Engineer: The target is a putative gamma-glutamylcyclotransferase from a Hydrogenedentes bacterium: MNHLVFAYGTLLISGVQEAVLGRAIPGRPDRLRGYRKTTLQDGTDSFPNLAPEADGRVDGRVIEVTQDELNRIDMYEGDLYARHRVTLESGTEAWVYYS

The starting nanobody, numbered sequentially along its chain, is: EVQLLESGGGLVQAGDSLRLSCAASGRTFSIFLVGWFRQAPGKEREFVAAIILPKNFPYYADSVKGRFTISRDNAKNTVYLQMNSLKPEDTAIYYCAANDVDDIDESSDESSMDYWGQGTQVTVSS

The two are predicted to dock like this:
């Protein structure tokens, strides 16, 4: 069973994809409405994040991954993020990671 | 503003090790990616290694995997490149570079860095 993931942060980076997934997945452009990009602060460090915002939009890319690859993304995104189900502007349902 | 200062370069012989340092100063709290790049004379600059902060998640170019290790000293805002089993083809100017979390988009990658250091020379003689 394959899954769709909407990447808006470090998962957009092909080197990160190769390190996490073992392959680069270019995906296709899409947009998430109802959110805007924010910065999550954790001590002295900053992370890409999302916050709900009625008129907000976030550009990103949808990548198709296997269950094993989704598990690797879960491990990579780690303690600060949770996986959420969203419907993208295209009508595509996908996973997205934010706090 | 972020300033990056490389150090640790030098002249060594094939098989030797060197450790490069990249000290970051300024508004460093928004930096999520620090990378090392290198440029040999007459060649284009190429990616060597990067570390995703704060996870300290490393990734490498194929040509250096198993020989080079990137790491971070959290207390000093310093990223290191440990270079083992050096070869003459590793001879280059090594640059530290960094990306800001506020500039991430779908075109962000190791070839599109926000900040660059001035470089440090590594020369490996046979």
């Amino acid at each position: 069973m394959n899954h769709l993931v909407f990447a808006y942060g470090t998962l957009l980076i092909s080197g990160v994809q190769e390190a996490v997934l073992g392959r680069a997945i270019p995906g296709r452009p899409d947009r998430l409405r109802g959110y805007r990009k924010t910065t999550l602060q954790d001590g002295t460090d900053s992370f890409p994040n999302l916050a709900p915002e009625a008129d907000g939009r976030v550009d990103g890319r949808v990548i198709e991954v296997t269950q094993d690859e989704l598990n690797r993304i879960d491990m990579y995104e780690g303690d600060l993020y949770a996986r959420h189900r969203v419907t993208l502007e295209s009508g595509t349902e996908a996973w997205v990671y934010y706090s | 503003e972020v300033q990056l200062l490389e150090s640790g370069g030098g002249l060594v012989q094939a098989g030797d090790s060197l450790r490069l340092s990249c000290a970051a100063s300024g508004r460093t709290f928004s930096i999520f990616l620090v990378g090392w790049f290198r440029q040999a004379p007459g060649k284009e600059r190429e990616f060597v290694a990067a570390i995703i902060l704060p996870k300290n998640f490393p990734y490498y170019a194929d040509s250096v995997k198993g020989r080079f290790t990137i790491s971070r000293d959290n207390a000093k805002n310093t990223v290191y490149l440990q270079m083992n089993s050096l070869k003459p083809e590793d001879t280059a100017i090594y640059y530290c570079a960094a990306n800001d979390v506020d500039d991430i988009d779908e075109s962000s990658d190791e070839s599109s860095m926000d900040y660059w250091g001035q470089g440090t020379q590594v020369t490996v003689s046979s």

Analyst: Every structure and outcome here is computed, with no experimental confirmation.

Engineer: The first variant carries S30N, I104V and D109S. Binder I104, in CDR3, rests on target G9 and T10, with a backbone hydrogen bond to K37. Binder S30 and D109 only graze target S46 and I13, respectively. Should it keep, gain or lose binding?

Analyst: It is predicted to lose binding, so the starting design remains the baseline. No reliable pose emerges, which leaves the cause open.

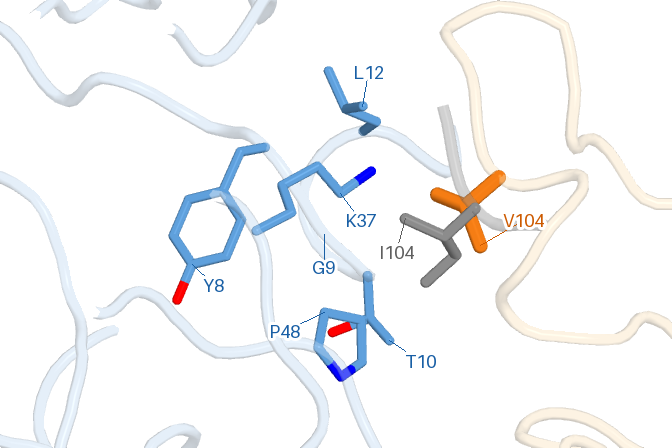
I104V near target G9, T10 and K37, with the old side chain gray, the new one orange and target residues blue. Only one of the repeated predictions is pictured each time, with dashes for its possible hydrogen bonds; some don't hold up in repeat predictions, and the text doesn't count them.

Engineer: Next come K55R, S108I and D109I. Binder K55, in CDR2, lies against target Y76 and E77. The other two brush target I13, and the serine also L12. True or false: this strengthens binding.

Analyst: False; predicted binding gets weaker. The pose is uncertain, so the bulkier positive side chain can't be judged apart from the two new hydrophobic ones.

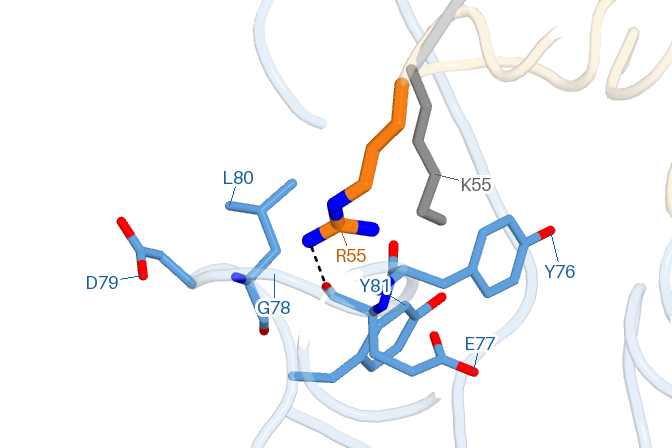
K55R beside target Y76, E77 and Y81.

Engineer: Is F32S with V101F and I104H worth pursuing? Binder F32, in CDR1, contacts target T10 and I13. Binder V101 meets target F47 and P48, and binder I104 meets target G9, T10 and K37.

Analyst: No, it is expected to bind far worse, and it has no dependable placement. Three hydrophobic contacts change size or polarity at once, which may spoil their fit.

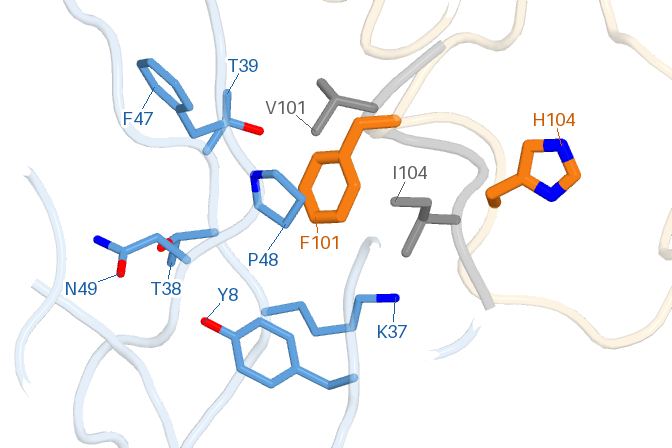
I104H and V101F, laid onto the earlier design's pose, near target K37, F47 and P48.

Engineer: What is expected of L33T, F57I and Y59W? Binder L33 skims target I13. In CDR2, F57 covers target A19, V20 and Y76, and binder Y59 covers target G15 and V16.

Analyst: Predicted binding drops. There is no trustworthy pose, but reshaping both aromatic residues could disturb their fit against this helical surface.

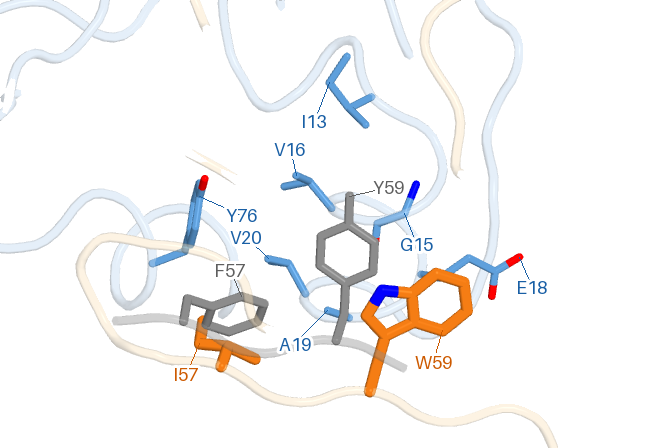
Y59W and F57I near target G15, V16, A19, V20 and Y76.

Engineer: Consider K55L, F57Y and E106Y. Binder K55 and F57 share target Y76, while binder E106, in CDR3, lies against target L12 and R61. True or false: binding improves.

Analyst: False; modelled binding is much weaker. Removing charges near the oppositely charged target E77 and R61 is a plausible cost, though no reliable pose supports that reading.

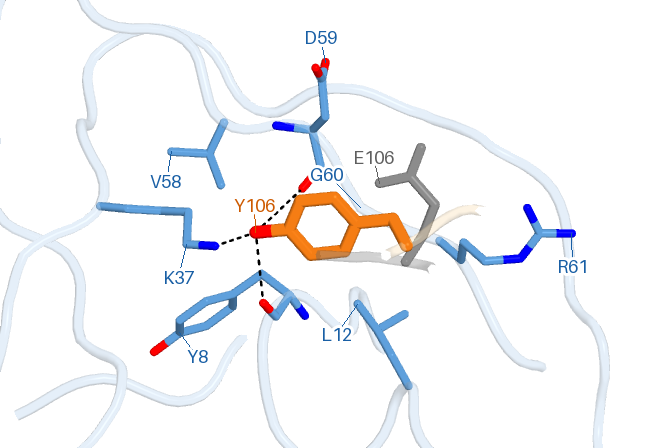
E106Y near target L12, K37 and R61.

Engineer: Is I52F with Y59L worth pursuing? Both sit in CDR2, where the isoleucine touches target T10 and V16 and the tyrosine touches target G15 and V16.

Analyst: No, it is predicted to bind worse. The placement is unresolved, so crowding at binder position 52 and loss of the ring at 59 are only possibilities.

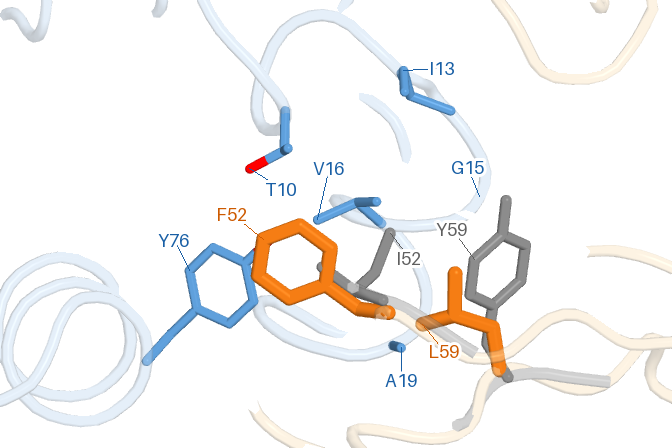
Y59L and I52F near target T10, G15 and V16.

Engineer: F32L alone replaces the binder ring lying on target T10 and I13. Does that keep, gain or lose binding?

Analyst: The predicted gain is large, and this becomes the baseline. Binder L32 touches target T10 and P48. Binder K55 gains a hydrogen bond to the backbone of target Y76, and binder V101 reaches target S46. A smaller, still hydrophobic side chain may let the loops settle differently in this sequence.

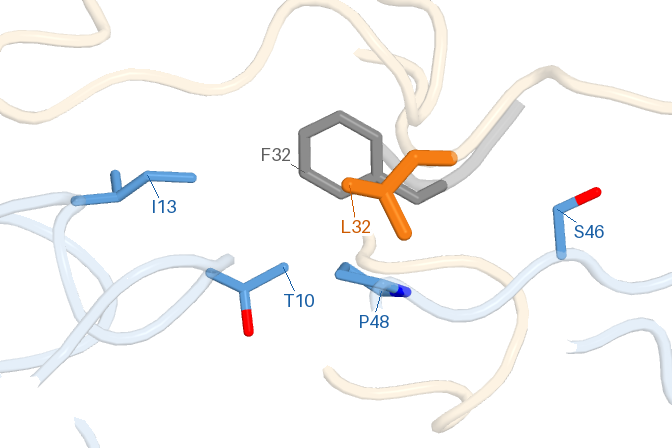
F32L among target T10, I13, S46 and P48.

Engineer: Now add P54F, F57I and Y59F, all in CDR2. The proline meets target D45 and F47, the phenylalanine target A19, V20 and Y76, and the tyrosine target I13, G15 and V16. True or false: these strengthen binding.

Analyst: False; computed binding weakens. Binder F54 adds target P48 and binder F59 keeps its partners, but I57 retains only target Y76. Among other losses, binder K55 gives up a salt bridge to target E77. Uncovering target A19 and V20 may contribute to the decline.

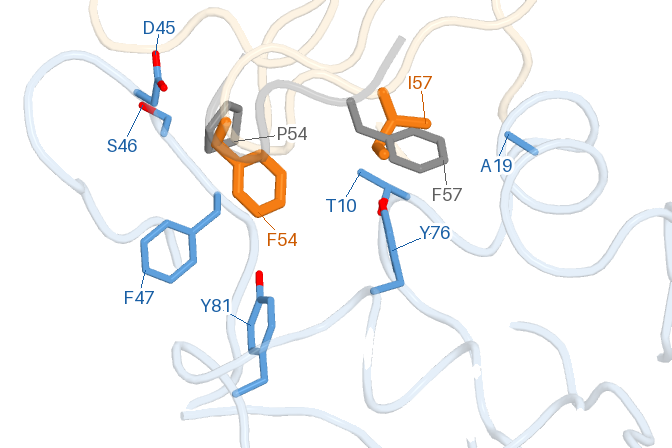
P54F and F57I near target A19, D45, F47 and Y76.

Engineer: Is L33Q with Y59E worth pursuing? Binder L33 hardly reaches target I13, while binder Y59 spans target I13, G15 and V16.

Analyst: No, expected binding is far worse, with no credible pose. A carboxylate facing that nonpolar patch would probably shed water without gaining a partner, although the glutamine may also matter.

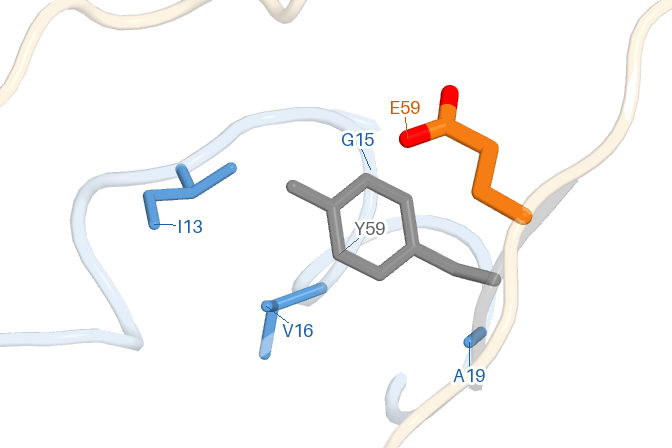
Y59E beside target I13, G15, V16 and A19.

Engineer: How should F29S with P54W affect binding? Binder F29, in CDR1, hydrogen bonds through its backbone to target S46, and binder P54 sits on target D45 and F47.

Analyst: Binding is predicted to improve, and both substitutions join the baseline. Binder S29 keeps the backbone bond, which needs no ring. Binder W54 keeps the proline's partners and extends to target L80 and Y81. Its broad indole may outweigh contacts lost elsewhere with target P48 and L12, but neither substitution is tested alone.

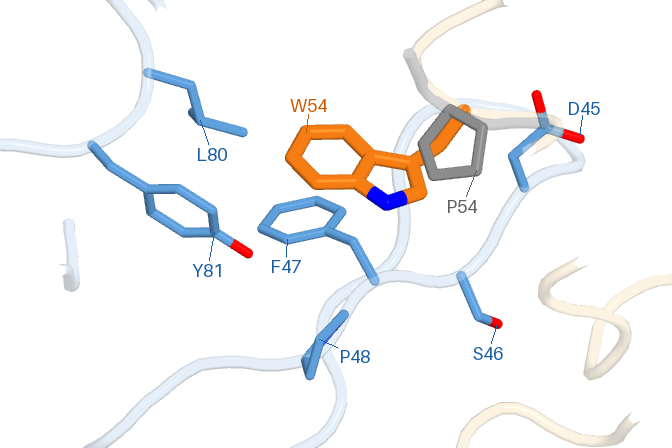
P54W among target D45, F47, L80 and Y81.

Engineer: Take I52L, F57L and I104L. Binder I52 contacts target T10 and V16, binder F57 target A19, V20 and Y76, and binder I104 target G9. True or false: the leucines strengthen binding.

Analyst: False; predicted binding falls. Binder L104 adds target T10, I13 and a backbone bond to K37. However, binder L52 trades target V16 for Y76, and binder L57 keeps only target A19. Shape seems to matter in CDR2 even when hydrophobicity is preserved.

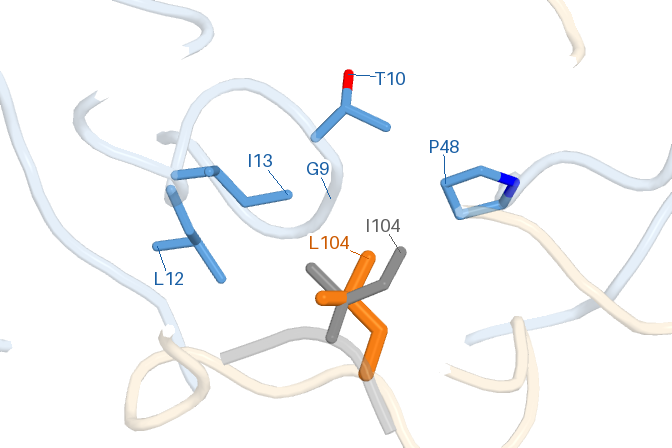
I104L near target G9, T10 and I13.

Engineer: Is I52V with K55G and F57N worth pursuing? Binder I52 and F57 have those same partners. Binder K55 leans on target Y76, hydrogen bonds to the backbones of Y76 and E77, and forms a salt bridge with E77.

Analyst: No, it is modelled to bind far worse. None of the new residues holds a steady contact, and the pose shifts, bringing the binder's own F47 and Y59 onto target A19. The original trio probably helps hold the binder in position.

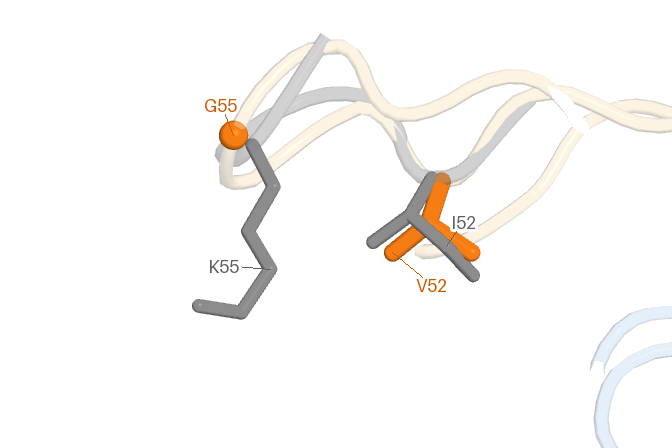
I52V and K55G, with the old binder laid onto the new pose and no target residue close enough to draw.

Engineer: S30R alone changes a CDR1 serine that just brushes target S46. Is binding kept, gained or lost?

Analyst: Predicted binding stays about the same, so the baseline stands. The arginine also only grazes target S46, apparently finding no partner for its charge.

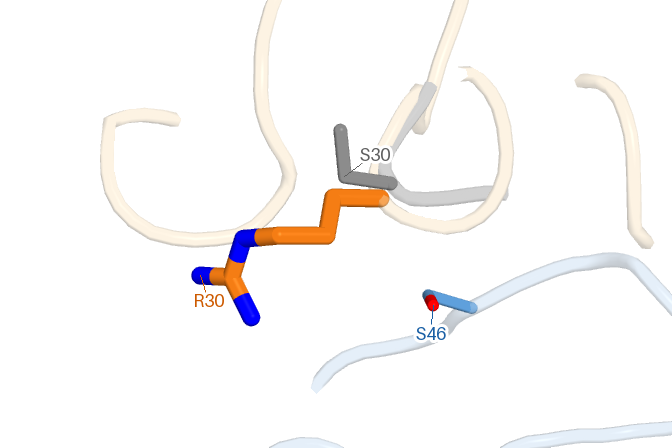
S30R beside target S46.

Engineer: Y59F alone removes the hydroxyl from the binder ring on target I13, G15 and V16. True or false: it strengthens binding.

Analyst: False; expected binding is essentially unchanged, and the tyrosine stays. Phenylalanine keeps the same partners, suggesting that the hydroxyl is dispensable. New contacts elsewhere, including a salt bridge from binder E106 to target R61, bring no evident benefit.

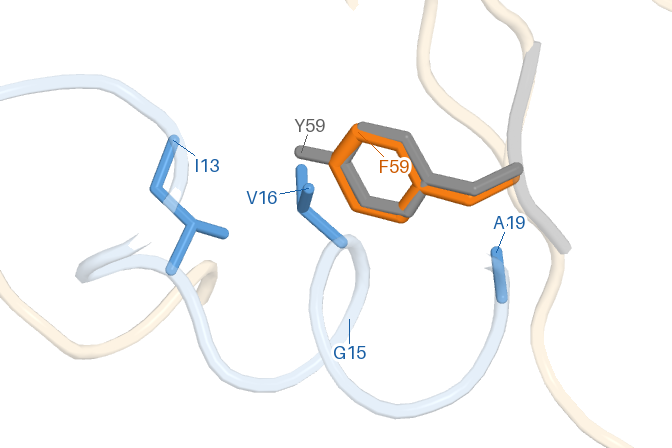
Y59F against target I13, G15, V16 and A19.

Engineer: Is Y59F worth pursuing together with L53G and D102Y? Binder Y59 covers that same patch, binder L53 skims target D45, and binder D102, in CDR3, hydrogen bonds to target T39.

Analyst: No, computed binding is far worse. Binder F59 keeps its contacts, G53 has no steady ones, and Y102 touches target T39 without the hydrogen bond. Since Y59F alone is neutral, suspicion falls on that lost bond or on glycine loosening CDR2.

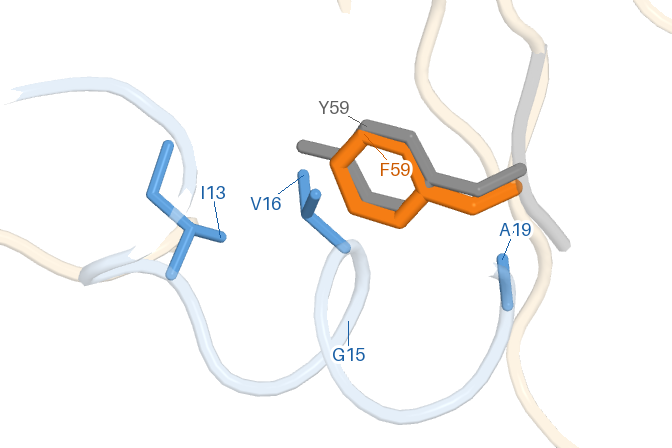
Y59F in this combination, near target I13, G15, V16 and A19.

Engineer: What is the forecast for L33M, K55P and D102E? Binder L33 grazes target I13, binder K55 bonds with target Y76 and E77, and binder D102 with target T39.

Analyst: A large loss of binding is predicted. Binder M33 remains peripheral, E102 scarcely reaches target T39, and binder P55 merely rests on target Y76. Proline has no amine for the hydrogen bonds or salt bridge, and glutamate may be too long for the aspartate's place, so either could contribute.

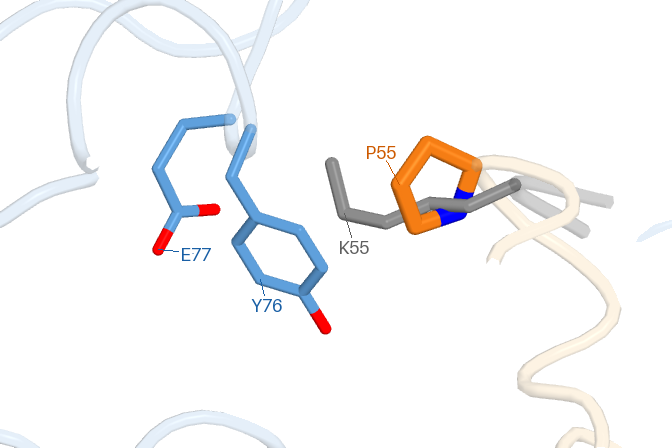
K55P beside target Y76 and E77.

Engineer: Next are I31K and Y59L. Binder I31, in CDR1, lightly touches target S46, and binder Y59 covers target I13, G15 and V16. True or false: binding improves.

Analyst: False; modelled binding is much weaker. Binder K31 hydrogen bonds to target T39 and contacts S46, F47 and P48, while binder L59 keeps only target V16. Losing the flat ring or partly burying the lysine's charge may cost more than the new contacts return.

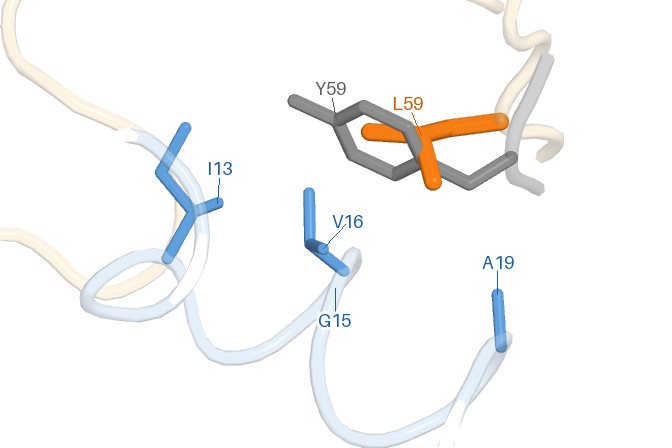
Y59L near target I13, G15, V16 and A19.

Engineer: Is S30R with L32F and D105T worth pursuing? Binder S30 brushes target S46, binder L32 sits on target T10, and binder D105, in CDR3, skims target L12.

Analyst: Yes, it is predicted to bind better and becomes the baseline. Binder R30 now hydrogen bonds to target T39, binder F32 regains target I13, and binder T105 grazes target L12 and I13. Binder W54 and I104 both add target T10. S30R alone is neutral, and leucine beats phenylalanine in the starting sequence, so the gain may come from D105T or from how these residues fit together with the rest of the current baseline.

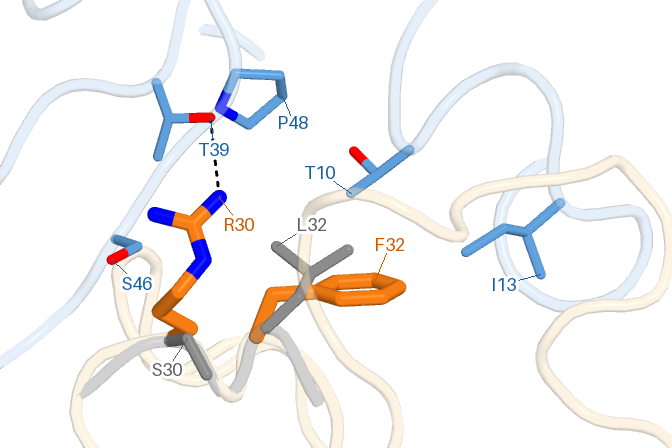
L32F and S30R near target T10, I13, T39 and S46.

Engineer: I52F alone enlarges the CDR2 residue resting on target T10. Should it keep, gain or lose binding?

Analyst: It is expected to lose a great deal, so the isoleucine stays. Binder F52 touches target V16 instead, and binder W54 leaves target T10, D45 and P48 for Y76 and E77. The added bulk seems to displace the tryptophan.

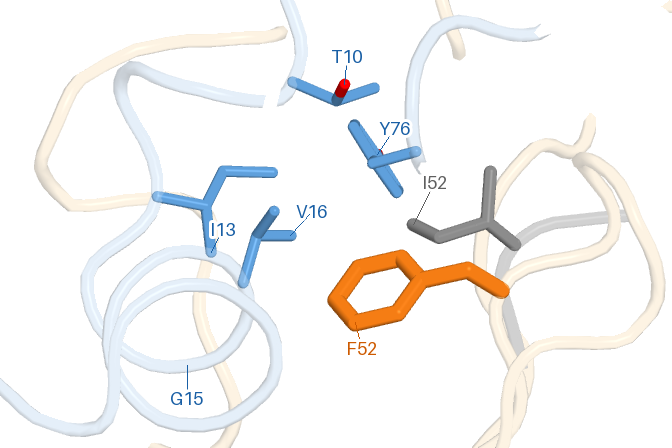
I52F near target T10, V16 and Y76.

Engineer: Which design is best overall?

Analyst: The one carrying F29S, S30R, P54W and D105T, with binder position 32 back at phenylalanine. It is predicted to bind far better than the start, with a confidently modelled interface: EVQLLESGGGLVQAGDSLRLSCAASGRTSRIFLVGWFRQAPGKEREFVAAIILWKNFPYYADSVKGRFTISRDNAKNTVYLQMNSLKPEDTAIYYCAANDVDDITESSDESSMDYWGQGTQVTVSS

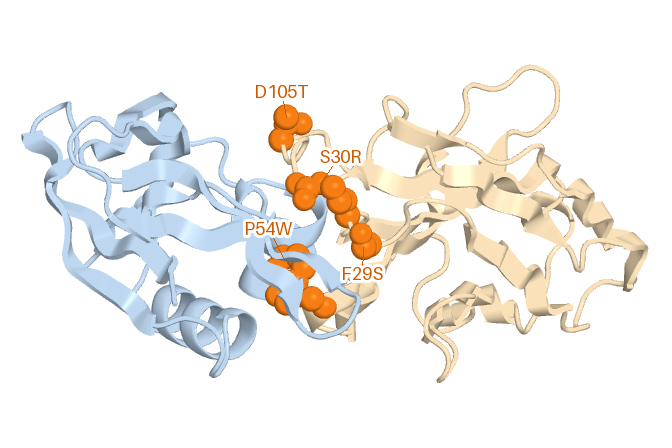
The final complex, with the target pale blue, the binder pale orange and side chains that differ from the start as orange spheres.

Engineer: What does this target want from a binder?

Analyst: The predictions favor an aromatic CDR2: tryptophan at 54 against target F47, P48 and Y81, phenylalanine at 57 over target A19, V20 and Y76, and tyrosine or phenylalanine at 59 on target G15 and V16. Around target T10 and P48, they favor binder I52, V101 and I104, with leucine or phenylalanine at 32 depending on context.

They also favor complementary charges, pairing binder K55, R72 and E106 with target E77, D45 and R61, respectively, although the framework residue R72 is never varied. Binder position 29 bonds through its backbone, and target T39 offers a hydrogen bond to binder R30.

The clearest thing to avoid is phenylalanine at binder position 52. Variants that remove the rings at 57 or 59, or replace binder K55 or D102, also consistently lose predicted binding, though that evidence comes only from combined substitutions.